# Changing a minibinder against a bacterial N-acetyltransferase domain-containing protein

Target sequence: MSIQIRPATLDDVSALVDFNQLMARETEGKTLNPDTLSAGVRQLVDTPAFGFYLVAEQDDQIVGSLMVTYEWSDWRNGLFWWIQSVYVKPENRRQGIYSGLYHEVQRLGEQAGNVCGYRLYVEKENTQAQATYEHLGMVESHYLMYESQ

Starting binder: MKKASKEKFRKAASRAMFILIGELLVADVEIPKEEAEEINRRMKELIKGIYEPDSPEKFAEKLKSLIEELGKDDPEFKKVLSAIADEFVEEVNR

Backbone model:
């Protein structure tokens, strides 16, 4: 069975919304506001300047996805591409779908010609792999994340 | 190592570790506390080796050894992870 990786379209919004709800449930025990999430997913698909989604398709079924968002770096005169909202259906995990999605991100980034690096967040509260994530986050990043609302 | 070789190594090694981390996050593998501590130590050693390398061969050896442990109970997953190490070796030798 081959996996096709492609940019998301508006026809994929429903699947992306479902994946983000499932991800939030699995990793944080949260249910996201469905109206906000649906609008946010659609807005990203409709606004190339914000980023894009990739979907992994197998047998005409969307089995995984990720989102790329952009961060400008004036020091490097380029964009950091942030890998976010990564989800693979449980039955499709451990089959290299994430690797396929990420290789396509890299291919697109090389094609764009202005990417200075790739970044991802590791959730501090992800208890299932917390020890591994904690060390990776500490070594790979020189920055702490602070928020204000 | 020469300056150009160090840059090629760092790019290849960073990519390999980034993909490995992503696969582990997606897999959501539950690891017992004792095993997790040792795996974390080995991951940290690999990451440190990106900036203070012994040799590409030594890095590949450590990476492959860790992958053997991570995939010991899932042959298909081990195959996926092993491809990461193979890509590293190919990239650094190109």
């Amino acid at each position: 069975m081959s996996i096709q990786i492609r940019p998301a379209t508006l026809d994929d919004v429903s699947a992306l919304v479902d994946f983000n709800q499932l991800m939030a449930r699995e990793t944080e025990g949260k249910t996201l506001n469905p109206d906000t999430l649906s609008a946010g997913v659609r807005q990203l698909v409709d606004t190339p300047a914000f980023g894009f989604y990739l979907v992994a398709e197998q047998d005409d079924q969307i089995v995984g996805s990720l989102m790329v968002t952009y961060e400008w770096s004036d020091w490097r005169n380029g964009l950091f591409w942030w890998i976010q909202s990564v989800y693979v259906k449980p039955e499709n995990r451990r089959q290299g779908i994430y690797s396929g999605l990420y290789h396509e991100v890299q291919r697109l980034g090389e094609q764009a010609g202005n990417v200075c690096g790739y970044r991802l967040y590791v959730e501090k509260e992800n208890t299932q792999a917390q020890a591994t994530y904690e060390h990776l986050g500490m070594v790979e990043s020189h920055y702490l994340m602070y928020e204000s609302q | 190592m020469k300056k150009a070789s160090k840059e090629k190594f760092r790019k290849a090694a960073s990519r390999a570790m980034f993909i490995l981390i992503g696969e582990l996050l997606v897999a959501d593998v539950e690891i017992p506390k004792e095993e997790a501590e040792e795996i974390n130590r080995r991951m940290k050693e690999l990451i440190k080796g990106i900036y203070e390398p012994d040799s590409p061969e030594k890095f590949a050896e450590k990476l492959k050894s860790l992958i053997e442990e991570l995939g010991k109970d899932d042959p298909e997953f081990k195959k996926v992870l092993s491809a990461i190490a193979d890509e590293f070796v190919e990239e650094v030798n190109r």

Every structure here was predicted, and every verdict on binding came from scoring those modelled interfaces rather than from measurement.

## Helix 1, the adjoining loop and helix 2

The first mutant combined F18Y and V26I in binder helix 1, and predicted affinity fell. Phe18 had rested against the target's Ile83, Tyr102, Tyr118, Arg119 and Leu120, and Val26 against its Val88 and Tyr98. An added hydroxyl or methyl group may have crowded these largely hydrophobic sites, but the mutant could not be placed reliably, and neither change was tested alone.

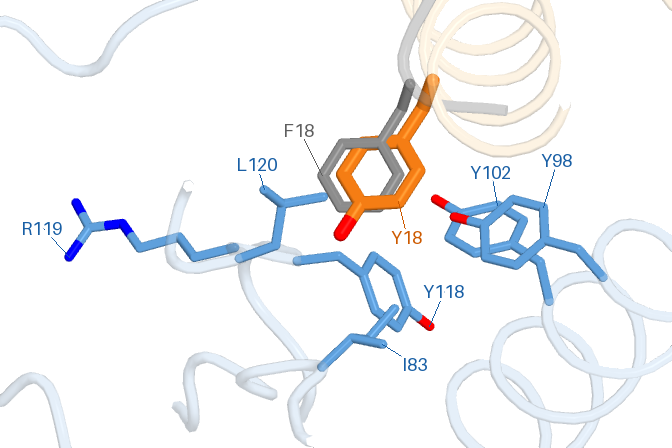
F18Y, with the old side chain in gray, the new one in orange, and target residues including Ile83, Tyr102 and Tyr118 in blue. Each close-up shows one of several predicted models, with close polar atoms joined by dashes; some don't hold up in repeat predictions, and the text doesn't count them.

N40S, in helix 2, left the modelled interaction about as strong as before. Asn40 had hydrogen-bonded to the backbone of target Ala131 and Thr132, whereas the shorter serine lay against target His135. Those bonds therefore seemed dispensable. The starting design remained the current lead.

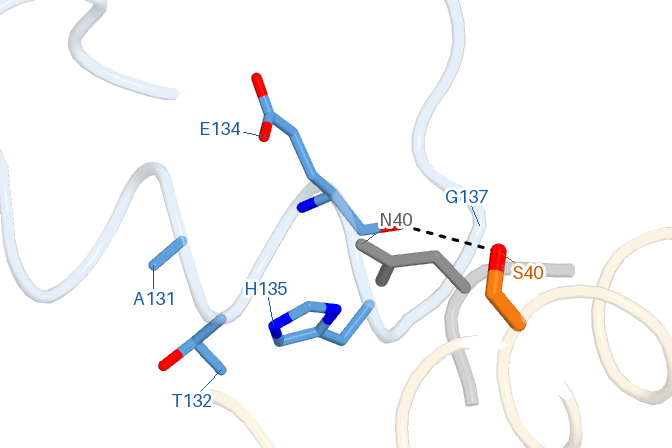
N40S beside target Ala131, Thr132 and His135.

With G22V in helix 1, the design became a far poorer predicted binder. Gly22 had only grazed target Tyr98, and the mutant had no dependable pose. Glycine probably allowed a close approach that a branched side chain obstructed.

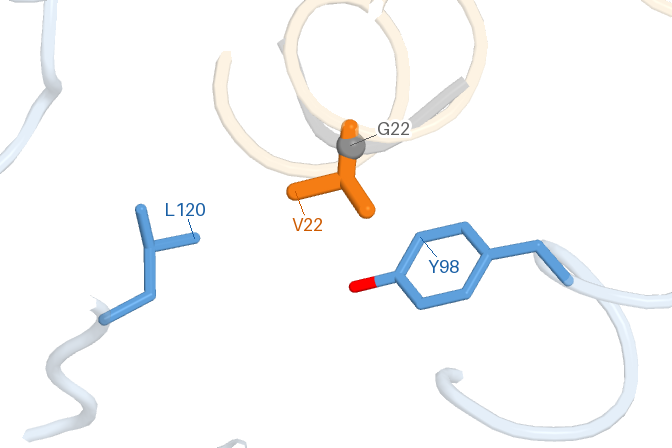
G22V with target Tyr98 and Leu120.

One position along, E23G made predicted affinity fall sharply. Glu23 had leaned on target Tyr98 and hydrogen-bonded to both the backbone and side chain of target Ser99. No trustworthy complex emerged with glycine, which presumably removed an anchor and may also have loosened the helix.

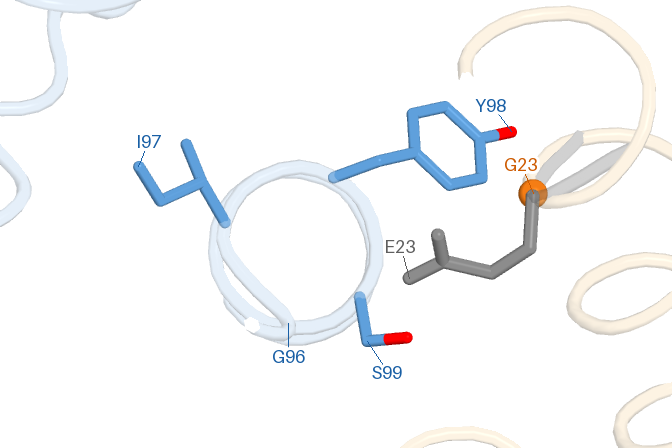
E23G next to target Tyr98 and Ser99.

D28L, in the loop after helix 1, was far inferior by the score. Asp28 had touched target Gln128 and sat near the like-charged target Glu26. Removing that repulsion might have been expected to help, so these contacts did not explain the result, and the mutant's placement was uncertain.

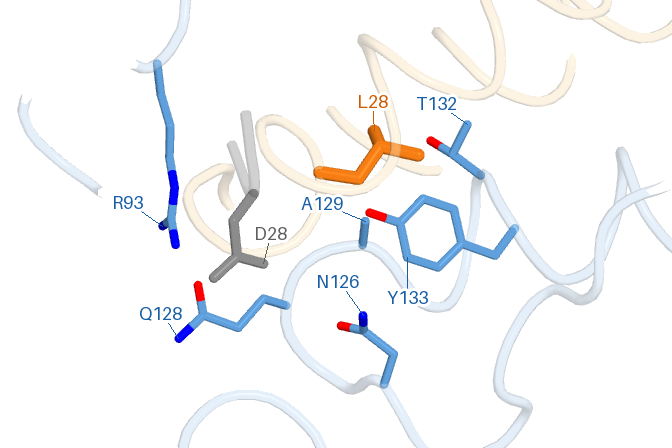
D28L laid onto the earlier design's pose, near target Arg93, Gln128 and Tyr133.

F18M in helix 1 came with V29L in the loop, and the modelled interaction got stronger. Flexible Met18 kept contact with target Tyr102, Tyr118 and Arg119, though not Ile83 or Leu120 in this model. Leu29 settled against target Arg94, which valine had hardly reached, and the backbones of binder Ala27 and Asp28 gained hydrogen bonds to that arginine. Asp28 also moved away from target Glu26 and Gln128. A better-seated loop was a plausible cause, but the credit belonged to the pair, and both changes entered the current lead.

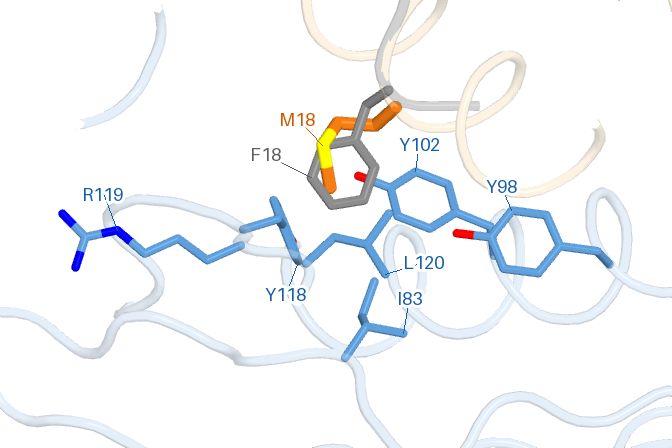
F18M among target Ile83, Tyr102, Tyr118, Arg119 and Leu120.

## Helices 1 and 4 along the target surface

Pairing E23A in helix 1 with E76R in helix 4 gave a much poorer predicted binder. Its pose was unreliable, but alanine could not have made Glu23's hydrogen bonds to target Ser99. Glu76 had only brushed target Arg94, where an arginine might add repulsion. Since alanine suits helices, the result hinted that the Glu23 carboxylate itself mattered, although the second change clouded that reading.

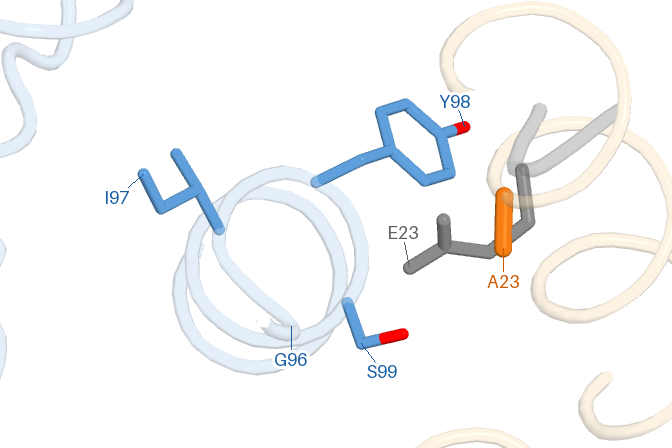
E23A facing target Gly96, Ile97, Tyr98 and Ser99.

M18W alone weakened the modelled interaction greatly. Tryptophan touched target Tyr102 and Leu120 but gave up methionine's contacts with Tyr118 and Arg119. Farther away, binder Asp28 lost the salt bridge it made to target Arg93 in the current lead, along with its backbone bond to Arg94. The bulky indole probably shifted the binder enough to unseat the loop.

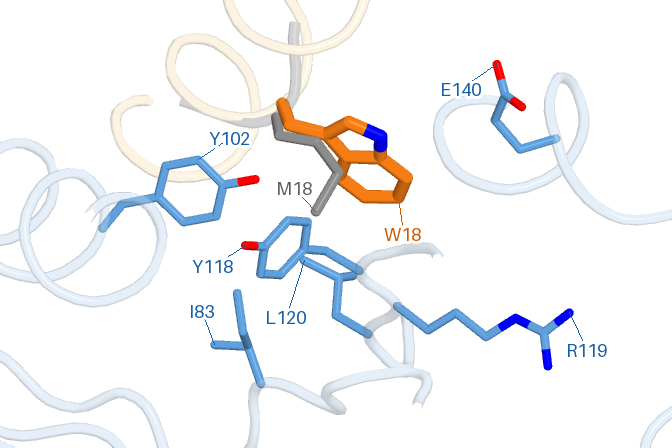
M18W with target Tyr102, Tyr118, Arg119 and Leu120.

Predicted affinity fell with V80S in helix 4. Val80 had covered target Gln95 and Gly96. Serine instead hydrogen-bonded to the Gly96 backbone, while binder Glu76 picked up contact with Gln95. The new bond apparently did not repay the lost nonpolar packing.

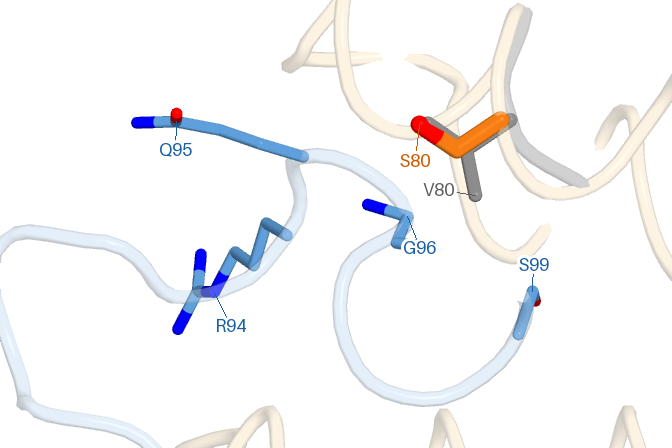
V80S beside target Gln95 and Gly96.

M18W was then combined with E87H in helix 4, and the mutant was far inferior by the score. Trp18 again traded target Tyr118 and Arg119 for Leu120, and the same Asp28 bonds disappeared. His87 found no lasting partner, whereas Glu87 had hydrogen-bonded to target His103. Tryptophan alone had already caused a large drop, so the effect of histidine remained unclear.

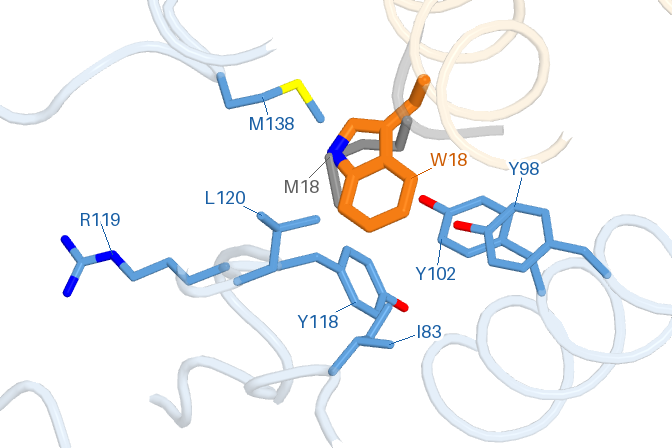
M18W amid target Tyr98, Tyr102, Tyr118 and Leu120.

## The loop and the helix 2 flank

L29R in the loop, together with I50V in helix 2, weakened the modelled interaction. Arg29 still lay against target Arg94, but now brought like charges together. The loop's backbone bonds to Arg94 and its salt bridge to target Arg93 were lost. Neither residue at binder position 50 made persistent contact, making repulsion the likelier, though unisolated, cause.

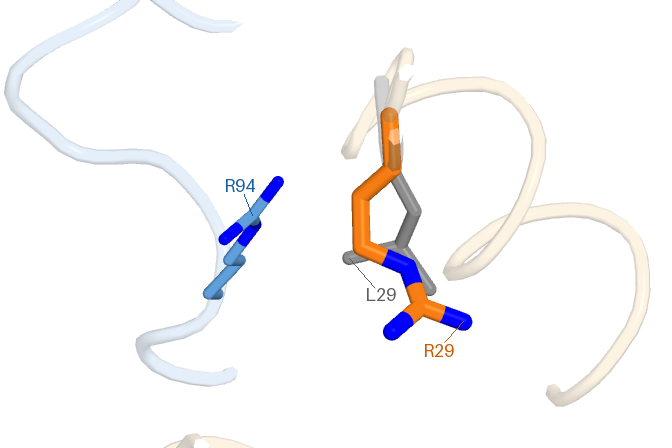
L29R next to target Arg94.

I47M in helix 2 and E76D in helix 4 left predicted affinity essentially level. Met47 kept isoleucine's contact with target Leu136 and also reached Glu140, while Asp76, like the glutamate before it, only skimmed target Arg94. Neither change was carried forward.

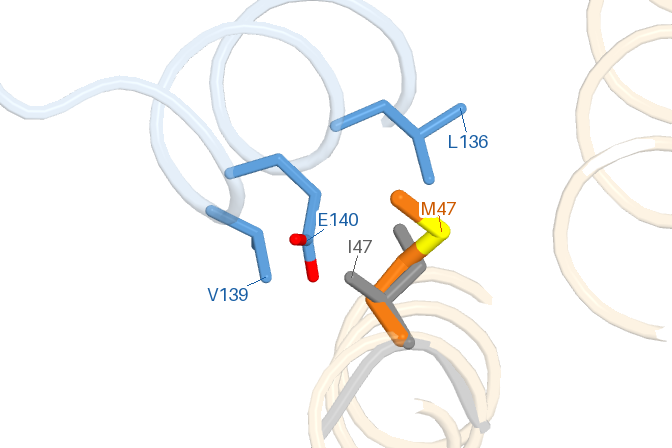
I47M near target Leu136, Val139 and Glu140.

The mutant carrying N40F in helix 2 and E87Y in helix 4 was a far poorer predicted binder. Phe40 met target His135 instead of Ala131 and Thr132, and Tyr87 replaced the hydrogen bond to target His103 with simple packing. Binder Met18 lost target Tyr118, and Asp28 lost its bonds to target Arg93 and Arg94. Either ring, or both, may have pushed the binder out of position.

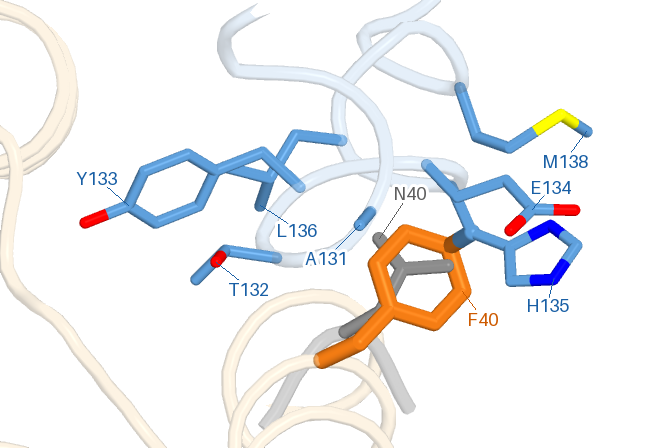
N40F with target Ala131, Thr132 and His135.

## Around target Tyr102 and Tyr133

With R15H in helix 1, predicted affinity rose. Arg15 had touched and hydrogen-bonded to target Gln106. His15 stayed against Gln106, hydrogen-bonded to target Tyr102 instead, and packed with both Tyr102 and Tyr118. A compact polar ring seemed to suit this aromatic patch better than a long charged chain, and the change joined the current lead.

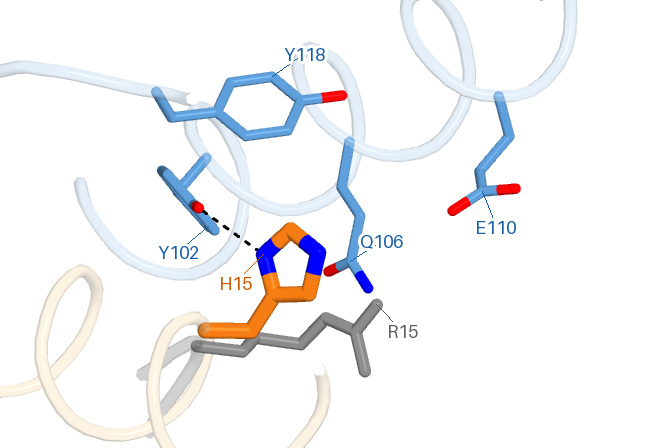
R15H among target Tyr102, Gln106 and Tyr118.

L24V in helix 1 plus A36I in helix 2 was roughly equal by the score. The shorter Val24 kept little of leucine's contact with target Tyr133. Ala36 had rested on target Ala131, whereas isoleucine only grazed Thr132, and binder Tyr51 stopped packing against target Glu140. These contacts appeared to be forgiving, and the current lead stayed as it was.

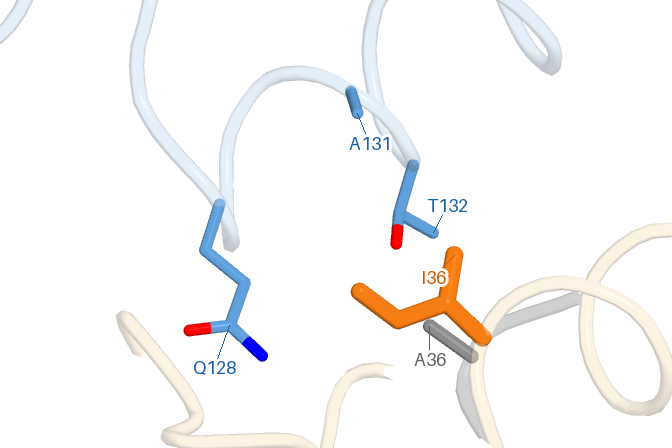
A36I beside target Gln128, Ala131 and Thr132.

## The whole interface

The best design overall carried R15H, F18M and V29L. It was a far better predicted binder than the start, with a confidently modelled interface.

Final binder: MKKASKEKFRKAASHAMMILIGELLVADLEIPKEEAEEINRRMKELIKGIYEPDSPEKFAEKLKSLIEELGKDDPEFKKVLSAIADEFVEEVNR

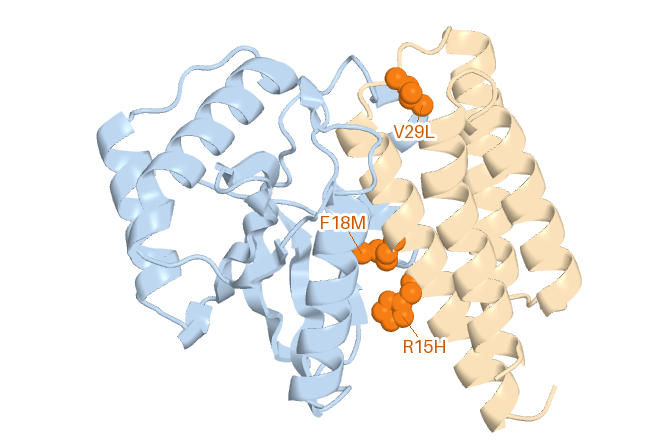
The final complex, with the target in pale blue, the binder in pale orange and the side chains that differ from the start as orange spheres.

The predictions favored a close fit of binder helix 1 against the target's Tyr98, Tyr102 and Tyr118. That meant a compact polar ring at position 15, glycine at 22, and glutamate at 23 to bond with target Ser99. Flexible methionine at 18 was favored jointly with leucine at 29, in a loop whose backbone bonded to target Arg94 and whose Asp28 paired with target Arg93. On helix 4, nonpolar valine was preferred to serine at 80, while helix 2 tolerated modest changes at 36, 40 and 47.

The models argued against tryptophan at 18, valine at 22, and removing the acids at 23 or 28. Less directly, through paired changes, they also disfavored a positive charge at 29 and large aromatic rings at 40 and 87. Several of the poorer predicted binders lost the loop's bonds to target Arg93 and Arg94, so those bonds are worth checking even after a distant change.